The target is a Gfo/Idh/MocA family protein from Rhodoferax sp., possibly a single domain of it: MAIALGIIGAGNIFPAYLRTLKRSRLFRIVGVADAVPAAAQKRAEEFGLPFMTVEQLLASDASIVLNLTPPQAHHTTGLQVLNAGKHFFTEKPLAATFAQGKELVALAKRKKLRIGCAPDTFLGAGA

The starting binder is a 120-residue nanobody (VHH): QVQLVESGGGLVQAGGSLRLSCAASGSDFDLYNIGWYRQAPGKQREVVATSYTETKTYYADSVKGRFTISRDNDKNTVDLQMNNLKPEDTADYYCRAKRVVTFALILSYWGQGTQVTVSS

Structure prediction before any mutation:
Amino acid sequence: MAIALGIIGAGNIFPAYLRTLKRSRLFRIVGVADAVPAAAQKRAEEFGLPFMTVEQLLASDASIVLNLTPPQAHHTTGLQVLNAGKHFFTEKPLAATFAQGKELVALAKRKKLRIGCAPDTFLGAGA
Amino acid sequence: QVQLVESGGGLVQAGGSLRLSCAASGSDFDLYNIGWYRQAPGKQREVVATSYTETKTYYADSVKGRFTISRDNDKNTVDLQMNNLKPEDTADYYCRAKRVVTFALILSYWGQGTQVTVSS
């Protein structure tokens, strides 16, 4: 049974991550979202994936969210994902500041959720 | 395991209000997202509103501004205040408790439902 993965961030690094994800049979991509909906729509169409708004993706049955947004959005996106009760994996850095990173880790621990930087922890975790 | 019991449904005229309540029993209530869903005859079940564990909420576009979800962790309840009701809100309403545990394990529990009928 494939793990339900959501993706937030549809920019330049998206194709490289998607090629890696398609080689793995572990994940089923349930949706692609971006703060700029047209960017997500373009990538969703290009790769044959469902388009979602960020709000829809956070309400979906995805268990993990992969964050590919620019670094200045990492902290806000991480809070949104963890507050929605989903595991959070992100392109490095985890957050722009040490304090922001500490907040994300504390929230993940409180909610008993996993948090990490892709691809190192994402591929190494195996799930 | 979580058990959910809905109440508060009934018949109401368009423009009216109803308050639905979902009472939860079981462990770790504070780790579950608690949502209200609805299913009209012949349609698929759809999310209406979700109360996340840290005071954040989600609303479907069709109910934004009319419905308000609220959570009481002391009473283990999640209520849905439905105002300015429309005939298209007619459906069976279900409470769902959902928690992502592992990458592959999502715990999901449903109540038995409560019917809302909005007459024109």

The site on the target combines helical residues (E55, Q56, L58, A59, N83, A84, R110, K111), strand residues (I3, I64, H87, F89) and loops (S60 to S63, G85, K86, K112 to R114). The binder's CDR1 and CDR2 lie mainly against the helices, and its CDR3 runs past the S60 loop to the strands. Residues are numbered sequentially along each chain, not by an antibody scheme.

Every structure and every effect on binding described here is computed, not measured. All substitutions are in the binder, and each mutant is compared with its parent, the best design up to that point.

## Mutant 1: Y52F

Y52, in CDR2, packs against target N83 and A84. Binding after Y52F is predicted to be stronger, and the mutant becomes the parent.

F52 keeps A84 and trades N83 for target L58 and A59. Without its hydroxyl, the ring probably settles more easily on this nonpolar patch. Its neighbors adjust: binder T53 gains a hydrogen bond to the target N83 backbone, and binder E54 moves its salt bridge from target R110 to K111.

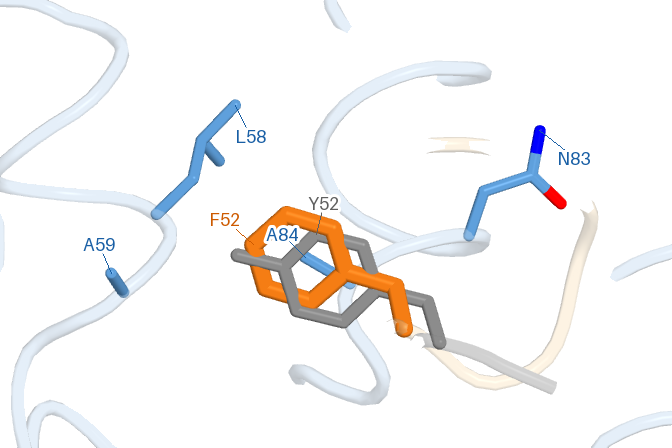
Y52F is shown with target L58, A59, N83 and A84, with the old side chain in gray, the new one in orange and the target's residues in blue. Each close-up shows one of several predicted models, with close polar atoms joined by dashes; the discussion ignores those that don't recur across predictions.

## Mutant 2: L31Y

L31, in CDR1, rests against target K112. According to the prediction, L31Y probably leaves the binder holding the target far less tightly, so the parent is retained.

The mutant cannot be placed reliably on the target, leaving its contacts unknown. Leucine can lie along the aliphatic stem of a lysine, and the longer, more rigid tyrosine may not fit the same space.

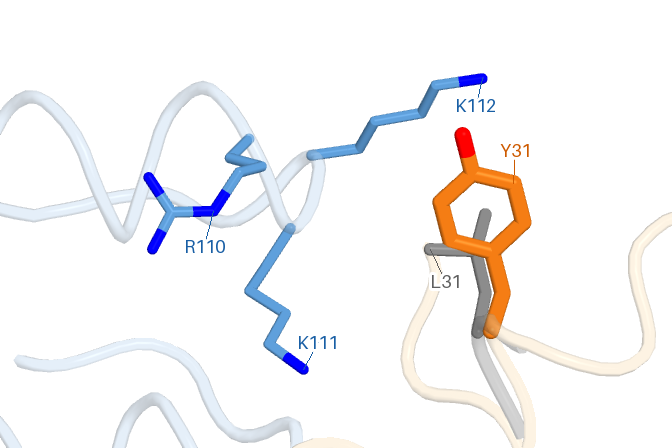
L31Y is overlaid on the parent's pose, beside target R110, K111 and K112.

## Mutant 3: F52H

F52 sits on target L58, A59 and A84. For the F52H variant, predicted affinity falls sharply relative to the parent, and F52 stays.

No dependable binding pose emerges. Histidine is smaller and more polar than phenylalanine, and leucine and alanine side chains offer its ring nitrogens no hydrogen-bond partners, which may explain the loss.

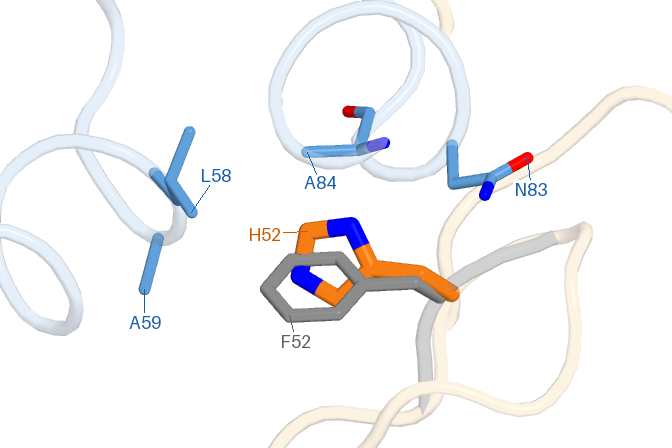
F52H is superimposed on the parent's pose, with target L58, A59, N83 and A84.

## Mutant 4: Y58H

Y58, in CDR2, lies across target E55, Q56 and A59. If Y58H is introduced, the computed effect on binding is an impairment, and the substitution is dropped.

H58 still touches E55 and A59 but not Q56, and the salt bridge between binder R96 and target D61 also disappears. The smaller ring probably covers too little of the helix.

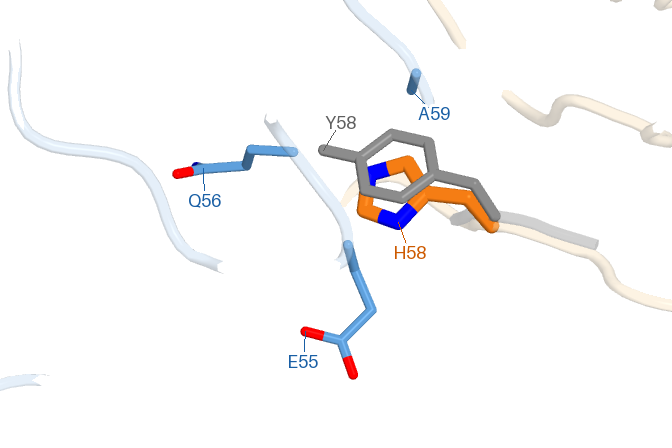
Y58H is shown beside target E55, Q56 and A59.

## Mutant 5: K98Y+I106Q

Both positions are in CDR3. K98 forms a salt bridge with target D61 and a hydrogen bond to the S60 backbone, though it also lies near the positive target K86. I106 packs against target S63. The modelled complex with K98Y+I106Q is held far less tightly than the parent's, and neither substitution is kept.

Y98 only grazes S60, while Q106 hydrogen-bonds to S63 and the D61 backbone. These new bonds apparently cannot make up for losing a positive charge beside an acidic loop, although the two substitutions are not tested separately.

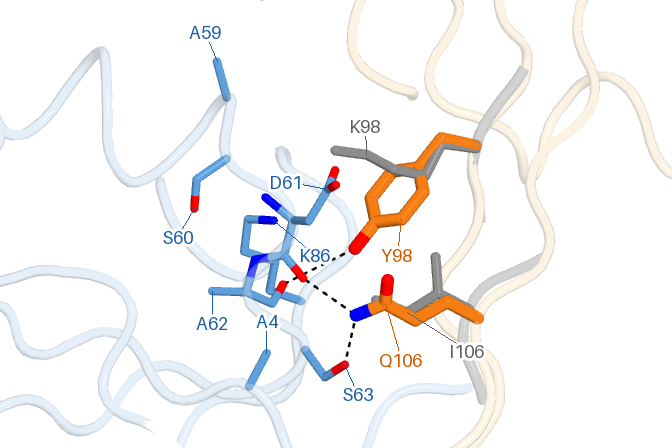
K98Y+I106Q is shown with target A4, A59, S60, D61, A62, S63 and K86.

## Mutant 6: N33R+F52D

N33, in CDR1, hydrogen-bonds to the backbone of target A84, and F52 covers target L58, A59 and A84. Binding after N33R+F52D is predicted to be much weaker, so the parent stands.

The position of this mutant on the target is uncertain. Aspartate replaces a hydrophobic ring with a charge that would be costly to bury, and arginine may crowd the area around A84. Either could be responsible.

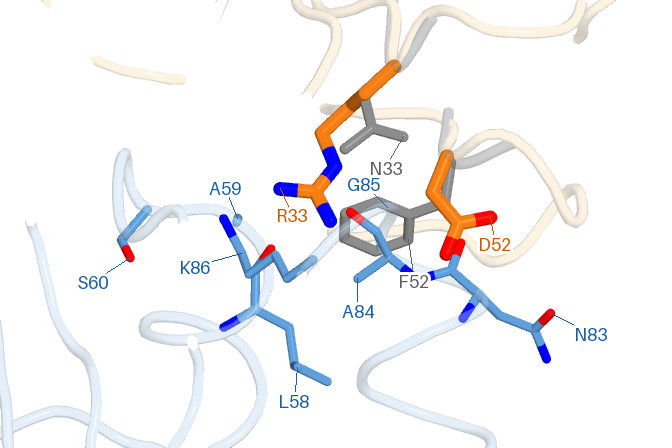
N33R+F52D is laid onto the parent's pose, with target L58, A59, S60, N83, A84, G85 and K86.

## Mutant 7: T102S+I106L

In CDR3, T102 makes only glancing contact with target S63 and H87, and I106 packs against S63. In the model, T102S+I106L probably leaves the binder gripping the target more tightly, and both substitutions pass into the new parent.

S102 remains as marginal as the threonine, while L106 now packs against target D61. Binder L31 loses its contact with target K112, and binder T53 its hydrogen bond to target N83. Removing two β-branched side chains may let CDR3 sit more comfortably, but the contacts give no clear explanation and do not single out either substitution.

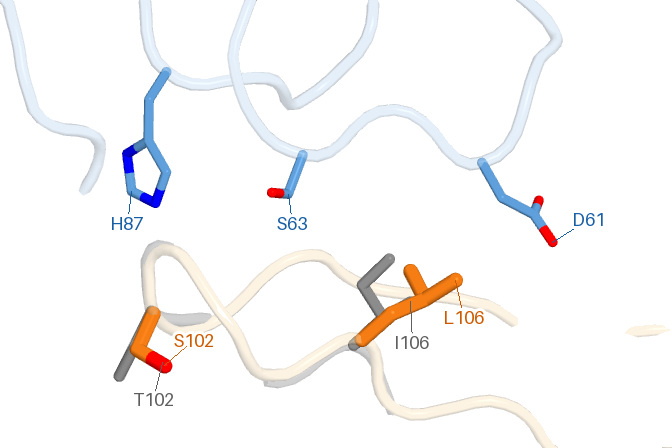
T102S+I106L is shown with target D61, S63 and H87.

## Mutant 8: F103P+A104S

F103, in CDR3, nestles among target I3, I64, H87, F89 and R114, and its backbone hydrogen-bonds to target S63. A104 just brushes I3. For the F103P+A104S variant, computed affinity falls relative to the parent, which is retained.

P103 preserves the backbone bond and most of the packing but does not reach F89. S104 remains peripheral, and binder T53 regains its bond to target N83. Poorer filling of this largely hydrophobic pocket is a plausible cause, though a cost from the serine cannot be excluded.

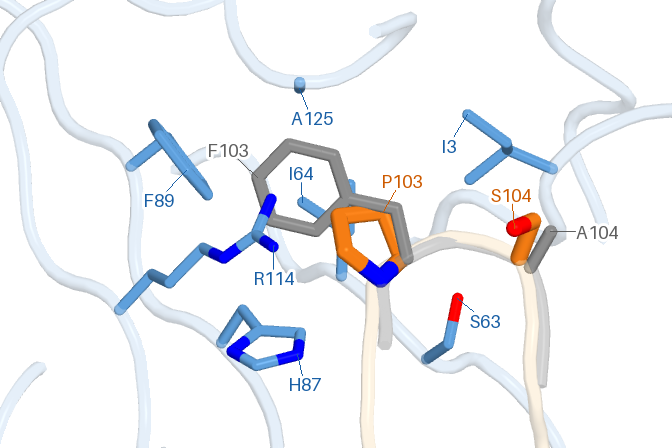
F103P+A104S is shown with target I3, S63, I64, H87, F89, R114 and A125.

## Mutant 9: A104G

A104 has only its faint contact with target I3. If A104G is introduced, the predicted result is essentially no change in binding, and the parent keeps its alanine.

The backbone hydrogen bond to target S63 passes from binder F103 to G104, and F103 loses its packing against target H87 and R114. The loop seems able to rearrange here at little net cost.

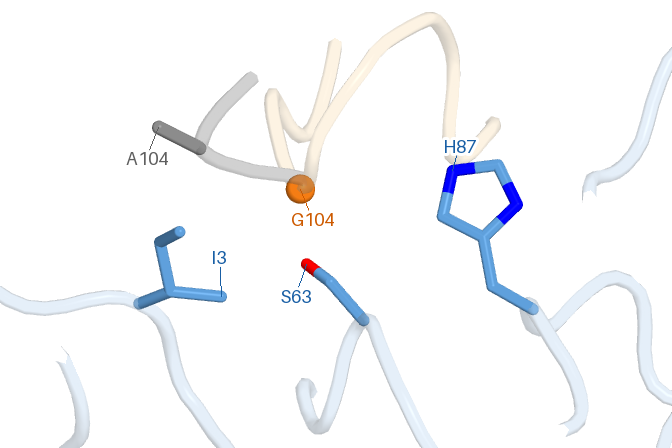
A104G is shown near target I3, S63 and H87.

## Mutant 10: V101G

V101, in CDR3, lightly touches target H87 in the current parent. The complex with V101G is predicted to be far less tight than the parent's, so V101 stays.

G101 makes backbone hydrogen bonds to target G85 and H87, and binder V100 gains contact with G85. However, binder K98 exchanges its bonds to the target A59 and S60 backbone for one to D61, and binder F52 slips off target L58. Valine may therefore matter mainly by holding the shape of CDR3, which the flexible glycine would loosen.

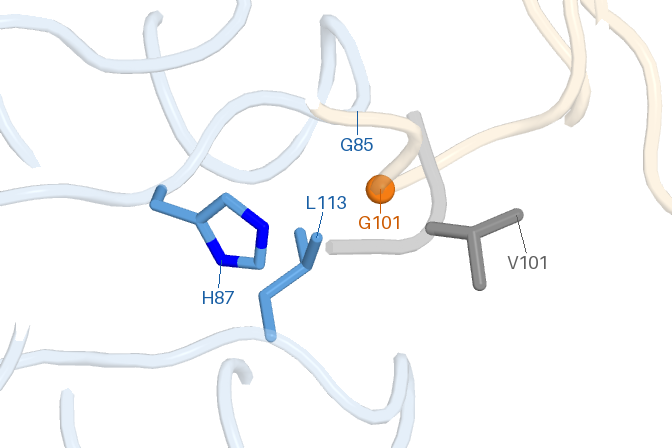
V101G is shown with target G85, H87 and L113.

## Mutant 11: N33T+K56S

N33 hydrogen-bonds to the target A84 backbone, while K56, in CDR2, has no persistent contact with the target. Binding after N33T+K56S is predicted to be stronger, and this mutant becomes the parent.

T33 only skims A84, and S56 makes no lasting contact. Binder T53 and E54 also lose their interactions with target K111, including the salt bridge. The contacts thus do not account for the gain, and it cannot be assigned to either substitution alone.

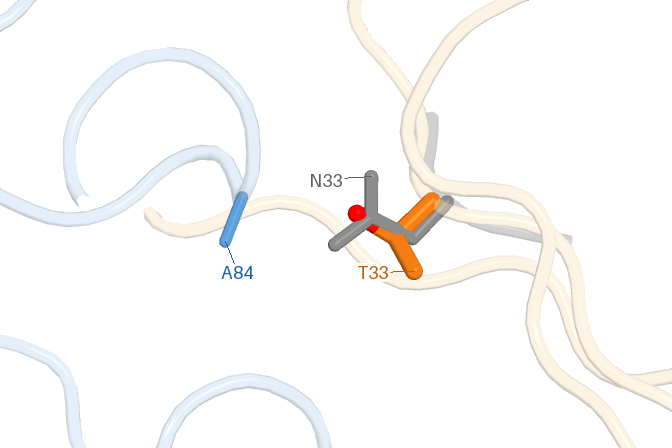
N33T is shown beside target A84.

## Mutant 12: F52Y+S102T

This pair restores two starting residues. F52 packs against target L58, A59 and A84, and S102 sits at the fringe of target S63 and H87. By the prediction, F52Y+S102T probably leaves the binder attached far less tightly, and the parent is unchanged.

No reliable pose is found, even though both residues are accommodated in the starting complex. The substitutions acquired since then may leave less room for the tyrosine hydroxyl or the threonine methyl, but the pair does not reveal which matters.

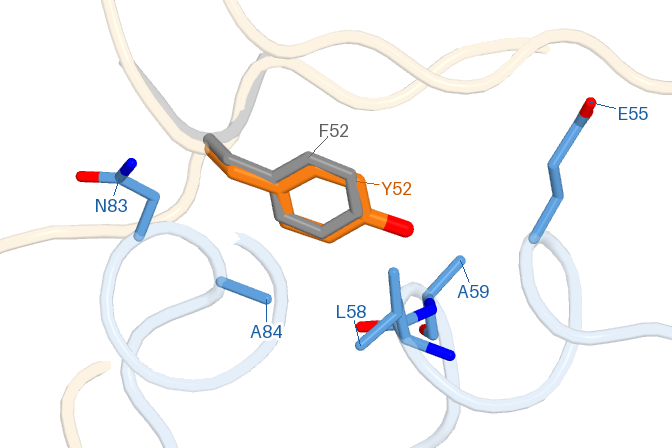
F52Y is overlaid on the parent's pose, with target E55, L58, A59, N83 and A84.

## Mutant 13: Y59H

Y59, in CDR2, makes marginal contact with target E55. For the Y59H variant, predicted affinity stays about level with the parent's, and the substitution is not adopted.

H59 has no consistent target contact. Unlike its neighbor Y58, this position appears to contribute little to the interface.

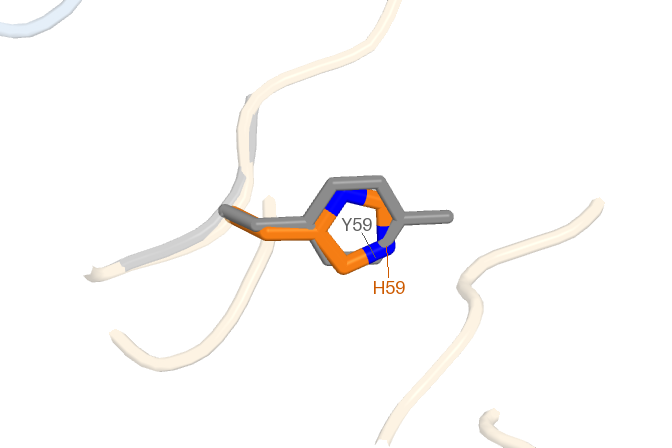
Y59H is shown with no target residue close enough to be drawn.

## Mutant 14: F103Y

F103 occupies the pocket formed by target I3, I64, H87, F89 and R114, with its backbone bonded to target S63. If F103Y is introduced, the computed effect on binding is about neutral, and F103 remains.

Y103 reproduces all of these contacts. The ring probably does the work, and the pocket appears to tolerate a hydroxyl without benefiting from it.

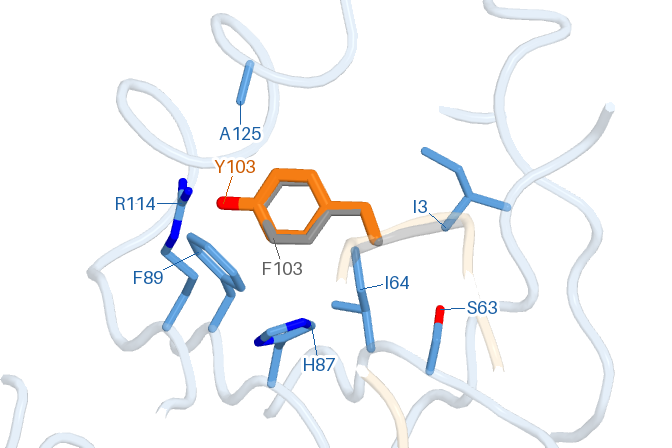
F103Y is shown with target I3, S63, I64, H87, F89, R114 and A125.

## Mutant 15: T50I+R96F

T50, in CDR2, grazes target A59, and R96, in CDR3, forms a salt bridge with target D61. The complex with T50I+R96F is modelled as much less tight than the parent's, and both substitutions are discarded.

I50 packs against A59, but F96 finds no stable partner. Binder Y58 also loses target Q56, and binder K98 loses its bonds to the target A59 and S60 backbone. Removing a charge that pairs with D61 is a likely cause, though the bulkier I50 could also displace its neighbors.

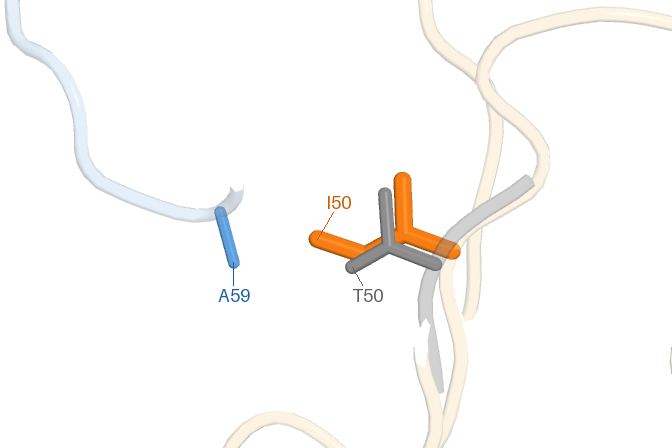
T50I is shown beside target A59.

## Mutant 16: Y58L+R99K

Y58 spans target E55, Q56 and A59, while R99, in CDR3, lies near the like-charged target K112. Binding after Y58L+R99K is predicted to be much weaker, and the parent is kept.

The new leucine touches only E55, and K99 has no regular contact. Binder T33 gains a hydrogen bond to the target A84 backbone, and binder F103 reaches target A125. As with Y58H, reduced coverage of the helix may explain the decline, although R99K could share in it.

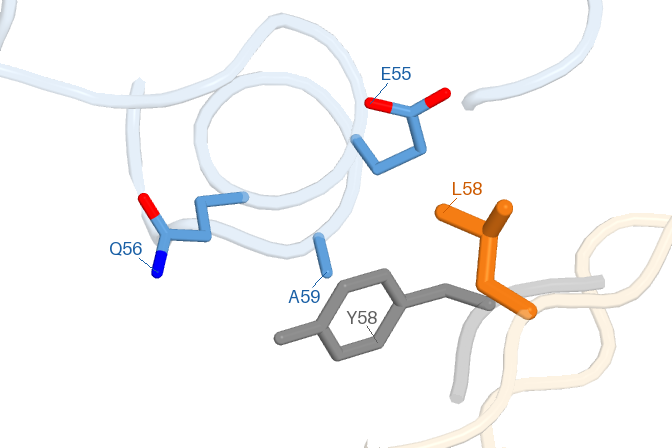
Y58L is shown with target E55, Q56 and A59.

## The final design

The best design is mutant 11, which carries N33T+Y52F+K56S+T102S+I106L. It is predicted to bind far more strongly than the starting nanobody, and its interface is modelled with confidence.

Its sequence is: QVQLVESGGGLVQAGGSLRLSCAASGSDFDLYTIGWYRQAPGKQREVVATSFTETSTYYADSVKGRFTISRDNDKNTVDLQMNNLKPEDTADYYCRAKRVVSFALLLSYWGQGTQVTVSS

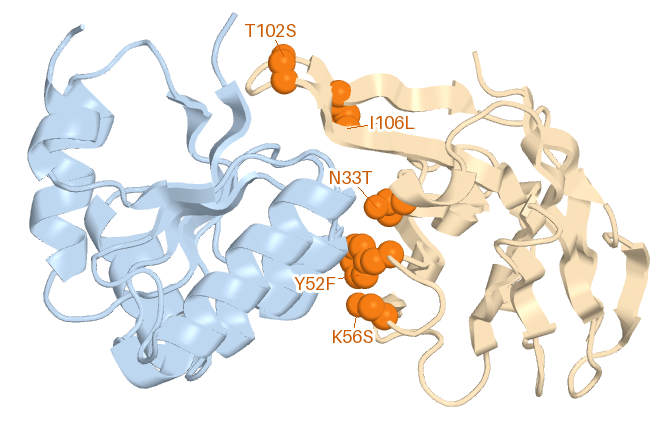
The whole final complex is shown with the target in pale blue, the binder in pale orange and the side chains that differ from the start as orange spheres.

## What the target wants from a binder

The predictions favor aromatic side chains at three binder positions. Position 52 does best with phenylalanine on the nonpolar patch of target L58, A59 and A84. Position 58 favors tyrosine across target E55, Q56 and A59. Position 103 takes phenylalanine or tyrosine in the pocket around target I3, I64, H87 and F89.

They also favor keeping the positive binder residues R96 and K98 against target D61, although each is replaced only as part of a pair. Binder K64 pairs with target E55 but is untested. Leucine at binder position 31 suits target K111 and K112, and valine at 101 probably supports the CDR3 conformation. T33 with S56, and S102 with L106, are favored as pairs, while binder positions 59 and 104 tolerate histidine and glycine, respectively.

The changes to avoid, on these predictions, are polar or charged residues at binder position 52, smaller side chains at 58 or 103, tyrosine at 31, glycine at 101 and loss of the charges facing target D61. Extra hydrogen bonds alone are a poor guide, since several mutants gain them and are still predicted to bind more weakly.